Reading the interface of a minibinder against dual specificity protein phosphatase 23

The target is dual specificity protein phosphatase 23 from Aspidochirotida, possibly one domain of it: MPATTPPPFFSWVVPNKLAAHGLPSSASEVQYLEEVGIKHVAVLMKERQPPVEEAPSINWSFIGIEDFTAPTIQQVQDFLDVVKKGIDQNEAVSVHCFRGRGRTGTMLACYFVKFENLSADEAIKKVRDLRPGSIETKDQEDLVGDFYEYCKTEKAEEKD

The starting binder has 63 residues: NEERALRILAEFIREYRRANGPDPSDSEAYIAAYNAGYDAYDRGELSREELEAFLRRLRELMQ

The predicted pose of the binder on its target:
Amino acid sequence: MPATTPPPFFSWVVPNKLAAHGLPSSASEVQYLEEVGIKHVAVLMKERQPPVEEAPSINWSFIGIEDFTAPTIQQVQDFLDVVKKGIDQNEAVSVHCFRGRGRTGTMLACYFVKFENLSADEAIKKVRDLRPGSIETKDQEDLVGDFYEYCKTEKAEEKD
Amino acid sequence: NEERALRILAEFIREYRRANGPDPSDSEAYIAAYNAGYDAYDRGELSREELEAFLRRLRELMQ
């Protein structure tokens, strides 16, 4: 059995449930994801793709965001749908961009807002504590705040 | 400061070709250059604005 190598900057954000990393660039790196039990991967970058054919057991979701820009609210929801599918099936999920910091960190903060009920500031701090350097632009930080307000407004409307 | 970022990119590409031969695959070269720019940013050698210029030029060269 050939040894696998993790993709750059790999870490578990929620143990055995949600991981983040940079762009896998070899068969070994995507096969590592299979080896550690990851069944769903959200790809947040447009500029290059991982070698998806080398990890056929993984369900790859492509949610491409321009580098150094914030996702749209719809893109956040698409990512959280991937995570929810993993939760429902008791299967691990990972998310990545090129370095696993800006775009990836923004999505992770939105995960904590939605599924751990954190404020935007708490979520940003938590992601930066777990993955230093995460969330690289003001627009990315602002998007986490916008998503928090979106969730609040959605909950208020549901109760009416 | 854009000129400084572009000079660093040009130097990287020259050294990459010396180390890896004249015709590296575009994907390998792109990944290596992207990481070199980001590493320079992490070391404080580029500001964020300079990194963005570096990466913008890199996309232009590798399209």

The site is built from target loops that display two aromatic rings, F68 and F98, among charged residues including E47, R48, D67, R99, R101 and E136. The binder's second helix covers most of it, while its third helix rests against target F68. All structures here are computed, and whether an edit helps or hurts binding is likewise a prediction that no experiment has checked. Each step edits the working design, meaning the best binder so far. Both starting chains have an R48, so watch which is meant.

Step 1 is Y30L+I31A+R48Y+L51Y. Binder Y30 lies against target E47, R48 and F98, and I31 against target L23 and F98. Binder R48 touches target T137, and L51 meets target F68. The variant ranks far worse and cannot be placed reliably on the target. Shrinking both side chains near F98 may contribute, but the edits cannot be separated.

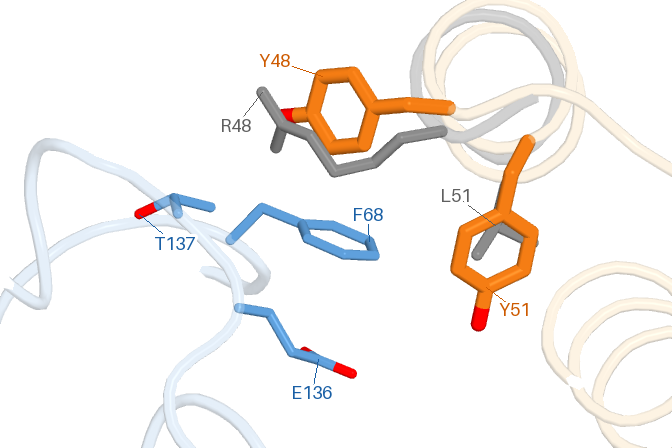
R48Y+L51Y overlaid on the earlier pose near target F68, E136 and T137, with old side chains gray, new ones orange and target residues blue. These views use one predicted model apiece and draw its polar contacts as dashes; the description keeps to bonds found in a majority of the models.

Step 2 is Y38N. The tyrosine sits among target F68, R99, R101 and E136 and hydrogen bonds to E136. This edit is predicted to destabilize the complex greatly, leaving no dependable pose. Asparagine is probably too short to fill the ring's space.

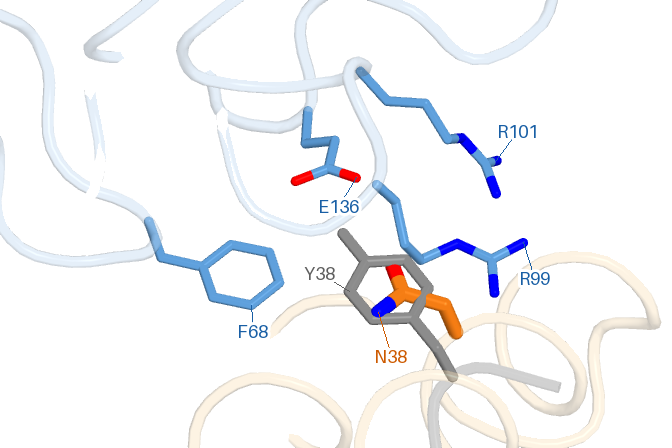
Y38N with target F68, R99, R101 and E136.

Step 3, N35Q, lengthens an amide side chain that hydrogen bonds to target R99. It ranks far lower, and the binder's placement becomes uncertain. Since the functional group is unchanged, the likely problem is reach: one extra methylene may misplace the amide.

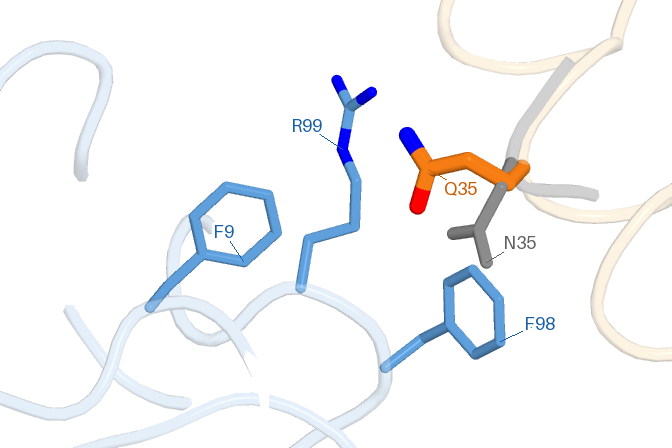
N35Q beside target F9, F98 and R99.

Step 4 is D26T+D39R+M62F. Binder D39 forms a salt bridge with target R99, while D26 and M62 only graze target R48. The result ranks far worse, with no clear binding mode. Putting an arginine opposite R99 plausibly turns attraction into repulsion, though that edit is not tested alone.

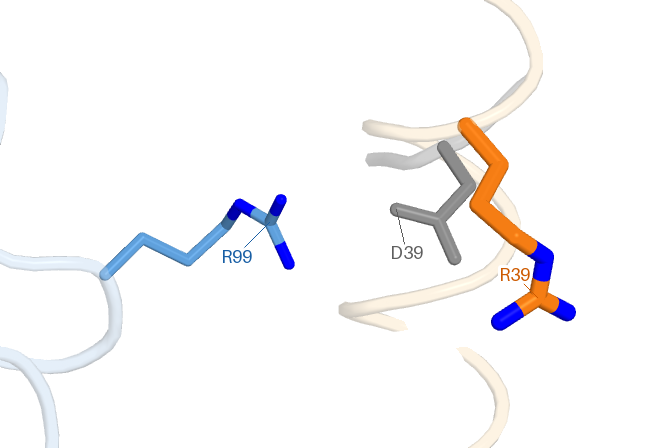
D39R facing target R99.

Step 5 is D26E+Y38R+R48N+M62Q. It replaces the binder ring between target F68 and R99, the arginine touching target T137, and the marginal contacts with target R48. The variant ranks lower and has no trustworthy pose. A positive charge at position 38 may sit poorly beside target R99 and R101.

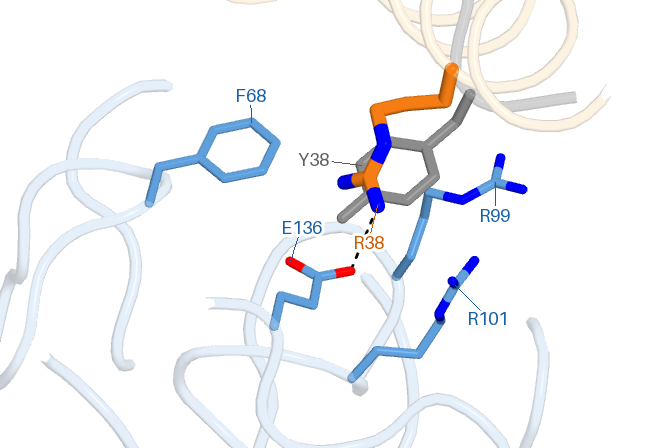
Y38R among target F68, R99, R101 and E136.

Step 6 is Y38R+L51E+E52S+L55W, and every replaced residue leans on target F68. Together these edits are predicted to destabilize the complex severely. No reliable contacts emerge, but new charges and a bulky tryptophan could well spoil the largely nonpolar surface around that ring.

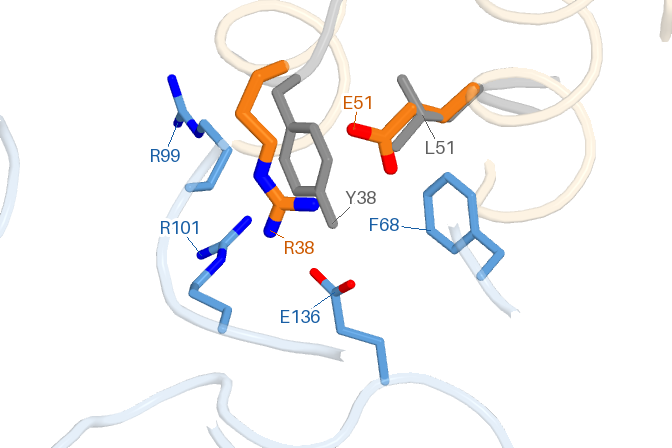
Y38R+L51E overlaid on the earlier pose, with target F68, R99, R101 and E136.

Step 7 is Y34F+E52D+L55Q+M62F. Binder Y34 hydrogen bonds to target D67 and touches F98, E52 and L55 contact target F68, and M62 brushes target R48. This ranks far worse, and the docking is unresolved. Either the lost hydroxyl or the shorter or more polar neighbors of F68 could be responsible.

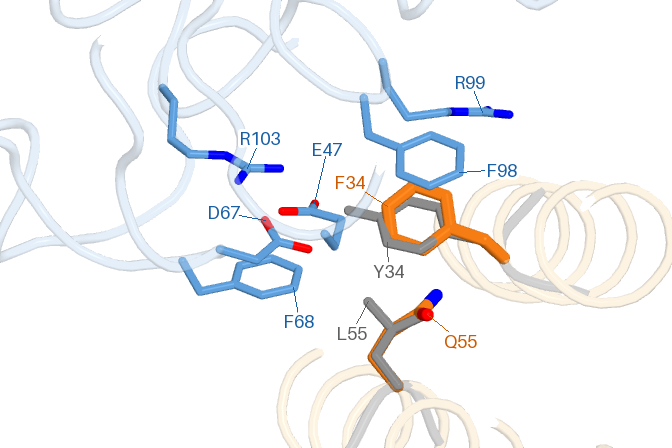
Y34F+L55Q overlaid on the earlier pose, near target D67, F68 and F98.

Step 8 is D26S+S27Y+D39E+L51F. Binder D26 and S27 sit at the fringe of target R48, D39 pairs with target R99, and L51 touches target F68. The combination ranks far lower, without a settled pose. Most of these edits enlarge a side chain, so crowding is possible, but there are no contacts to confirm it.

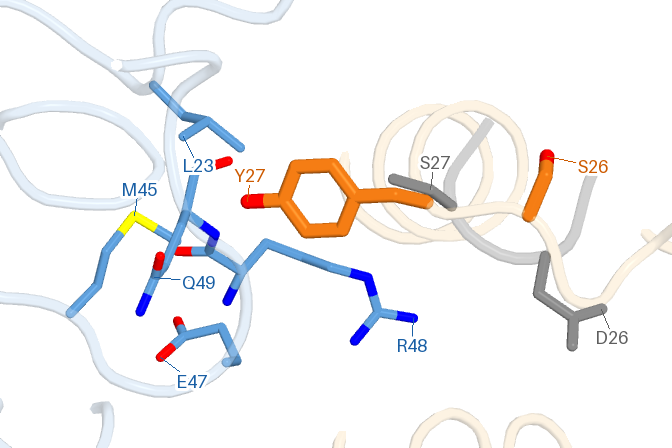
D26S+S27Y overlaid on the earlier pose, near target M45, E47 and R48.

Step 9 takes Y30L alone, replacing the ring that lies against target E47, R48 and F98. It ranks worse, and its position on the target is uncertain. Leucine is hydrophobic but probably lacks the broad, flat face this patch suits. The milder loss than in step 1 suggests that the other edits there also cost something.

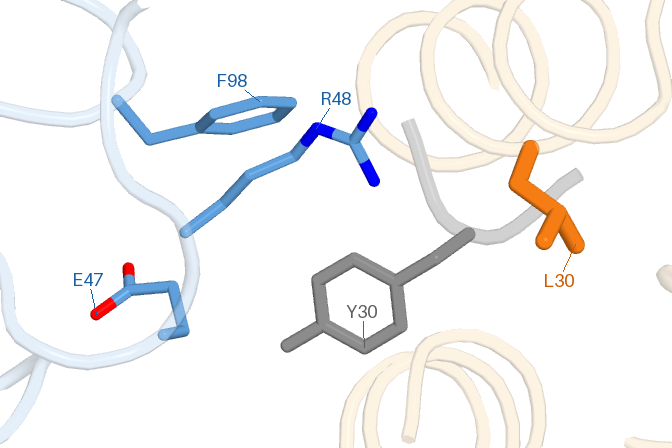
Y30L with target E47, R48 and F98.

Step 10, still on the starting sequence, is Y30W+R48M+E52I+L55V. Besides that same ring, it changes binder R48, which touches target T137, and E52 and L55, which touch target F68. The set is predicted to stabilize the complex and becomes the working design.

W30 keeps the tyrosine's partners, M48 now lies against target F68 and E136, and I52 and V55 stay on F68. Elsewhere, binder N35 picks up target F98, and binder R59 forms a salt bridge with target E66. A more hydrophobic rim around F68 and a wider ring at position 30 are both plausible reasons, though no single edit can take the credit.

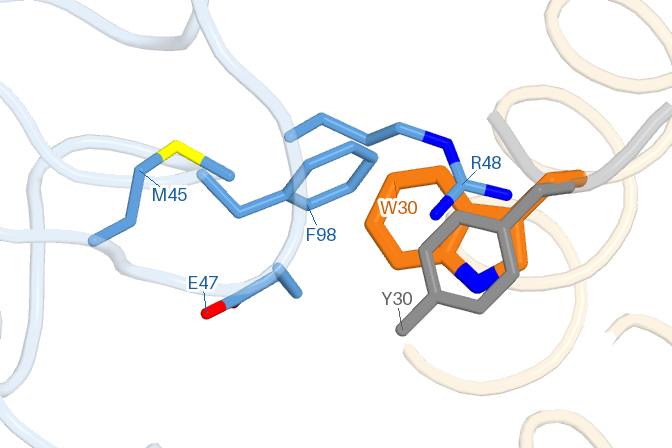
Y30W near target M45, E47, R48 and F98.

Step 11 is Y34M, replacing the tyrosine that touches target F98 and hydrogen bonds to target D67. It ranks higher and is carried forward. M34 retains only the F98 contact. Binder W30 gains target M45, while Y38 gains target F98 and gives up R101 and E136, hydrogen bond included. A flexible nonpolar side chain may let its neighbors settle around F98. Hydrogen bonds can also be worth less than they look, since both partners must shed water to form them.

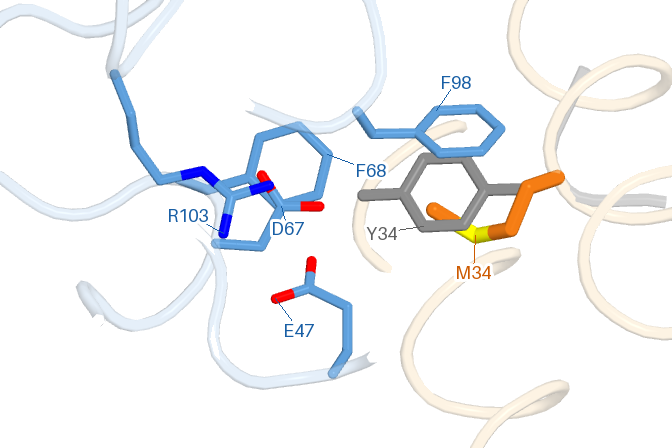
Y34M beside target D67, F68 and F98.

Step 12, W30Y+M34Y+I52E, restores starting residues. W30 currently touches target M45, E47, R48 and F98, M34 touches target F98, and I52 touches target F68. The reversion ranks worse and is dropped. The hydrogen bonds from Y34 to target D67 and from Y38 to target E136 return, but Y30 misses M45, binder N35 loses F98, and Y38 loses F68 and F98. Packing on the target's rings seems to matter more than those bonds.

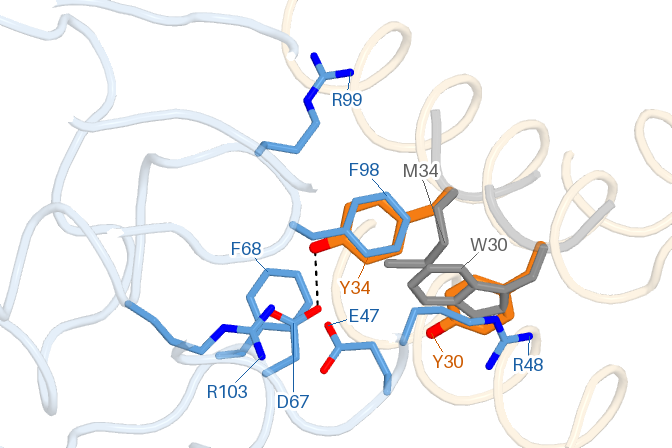
W30Y+M34Y with target E47, R48, D67 and F98.

Step 13 is M62F, at a binder position with no consistent target contact. The ranking is essentially unchanged, so M62 stays. F62 only skims target R48, and W30 loses target M45. The new ring is probably too peripheral to bury much surface.

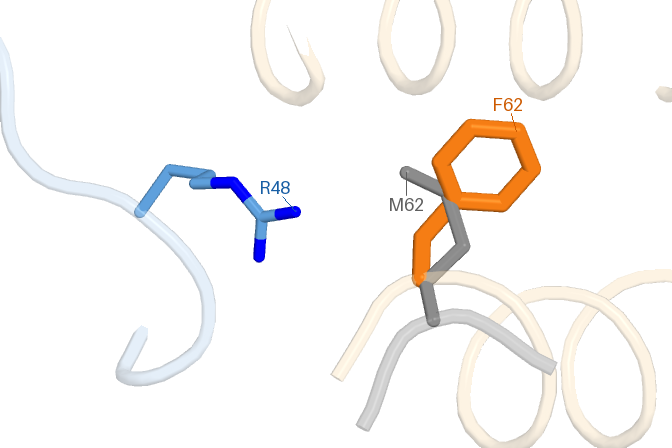
M62F near target R48.

Step 14 is W30D+M34Y+Y41G+R59K. Binder W30 and M34 share target F98, Y41 lightly touches target R101, and R59 pairs with target E66. These edits are predicted to destabilize the complex strongly, and no convincing pose remains. W30D is a reasonable suspect, since it swaps a large ring for a small acid next to target E47.

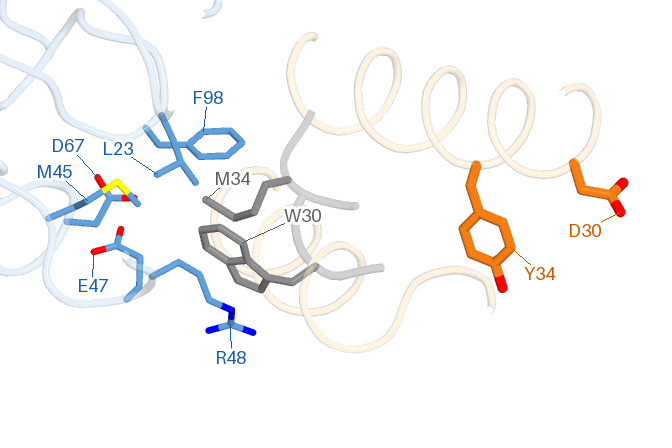
W30D+M34Y overlaid on the earlier pose, near target E47, R48, D67 and F98.

Step 15 is S27E+A29V+R59Q. Binder S27 just reaches target R48, A29 has no regular partner on the target, and R59 holds the salt bridge to target E66. The variant ranks better and takes over as the working design.

E27 forms a salt bridge with target R48, V29 stays off the interface, and Q59 merely brushes target E47 and R48. Binder W30 loses target M45, and I31 loses target L23. The new charge pair may outweigh the old one, although V29 could also act through the binder's own fold.

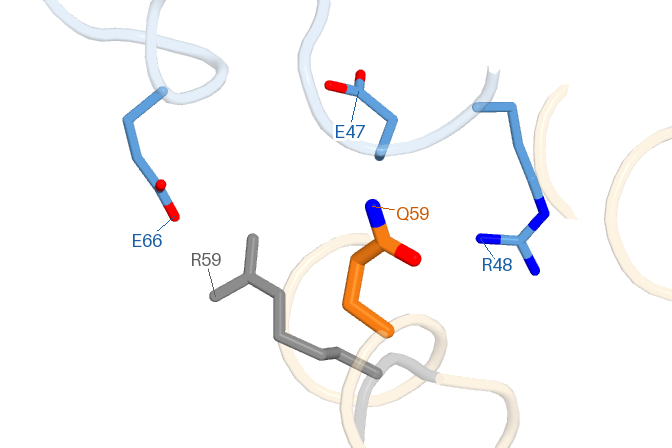
R59Q with target E47, R48 and E66.

Step 16 is W30M+N35Y+M48N. W30 covers target E47, R48 and F98, N35 touches F98 and hydrogen bonds to target R99, and M48 meets target F68 and E136. It ranks far lower. The binder shifts, with M30 keeping only target R48, Y35 only F98, and N48 only F68. Binder D39 loses its salt bridge, and Y38 and V55 leave F68. Binder Y41 reaches F68 and Q59 hydrogen bonds to the target E47 backbone, but these gains apparently cannot replace the original anchors.

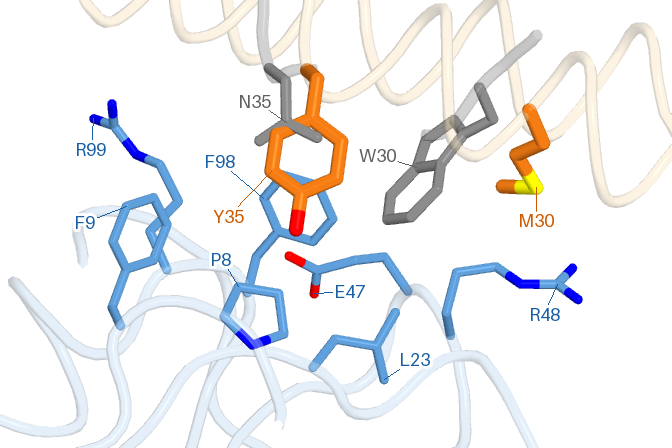
W30M+N35Y near target E47, R48, F98 and R99.

Step 17 is W30Y+M34Y+D42E+V55Y. Binder W30 and M34 both contact target F98, D42 bridges target R99 and R101, and V55 touches target F68. The variant ranks far worse. Every edited position keeps its partners, the hydrogen bonds to target D67 and E136 reappear, and binder I31 reaches F98. As in step 12, however, N35 loses F98 and Y38 loses F68 and F98. The shared W30Y+M34Y may cause that rearrangement, but the contacts do not explain the size of the drop.

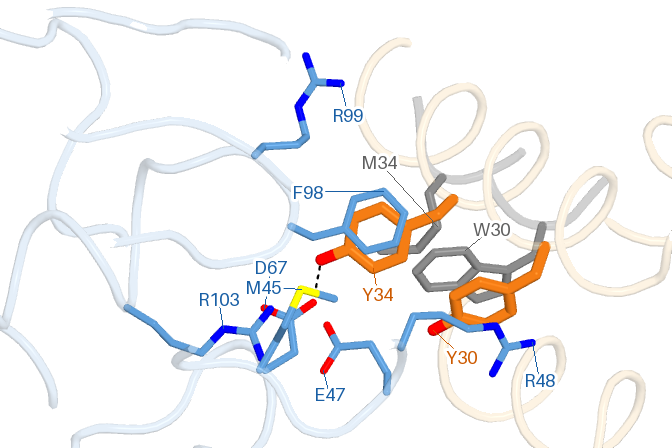
W30Y+M34Y beside target E47, R48, D67, F98 and R99.

Step 18, E27D, shortens the acid paired with target R48. It ranks about level, and E27 is retained. D27 makes the same salt bridge, which suggests that the long, flexible arginine can accommodate either length.

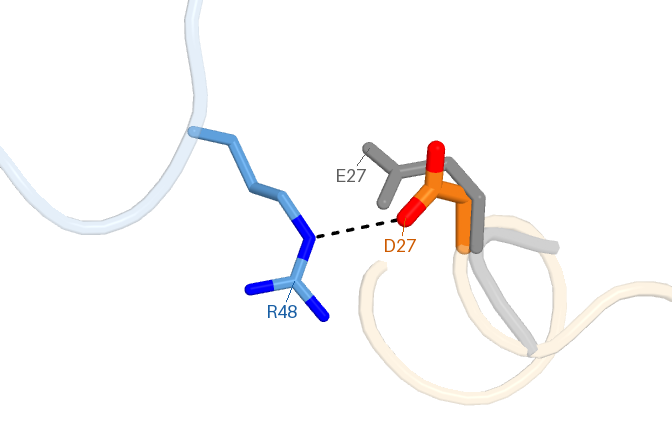
E27D facing target R48.

The best design is the one from step 15, which carries S27E+A29V+Y30W+Y34M+R48M+E52I+L55V+R59Q. It ranks far higher than the start, and its interface is confidently predicted.

Its sequence is: NEERALRILAEFIREYRRANGPDPSDEEVWIAAMNAGYDAYDRGELSMEELIAFVRRLQELMQ

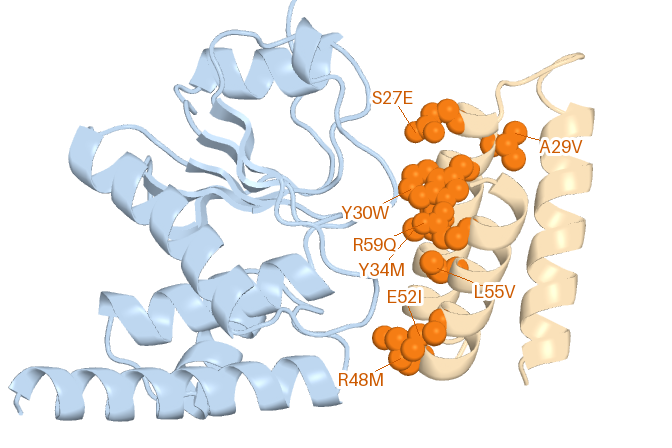
The whole final complex, with the target pale blue, the binder pale orange and side chains that differ from the start as orange spheres.

The predictions favor a binder that covers both target phenylalanines. Around F98, that means a large aromatic at binder position 30 and methionine at 34, with Y38 spanning F98 and F68. Around F68, the favored set is nonpolar and moderate in size: M48, L51, I52 and V55. Single edits support the preferences at 30, 34 and 38, whereas the evidence on the third helix comes from combinations.

For the target's arginines, the favored design offers polar partners: N35 and D39 for R99, D42 for R99 and R101, and either acid at 27 for R48, which also takes a backbone hydrogen bond from binder M62. The predictions argue against removing the rings at 30 or 38, lengthening N35 and, less directly, putting positive charge near target R99. They also discourage recovering hydrogen bonds to target D67 and E136 at the expense of packing on F68 and F98.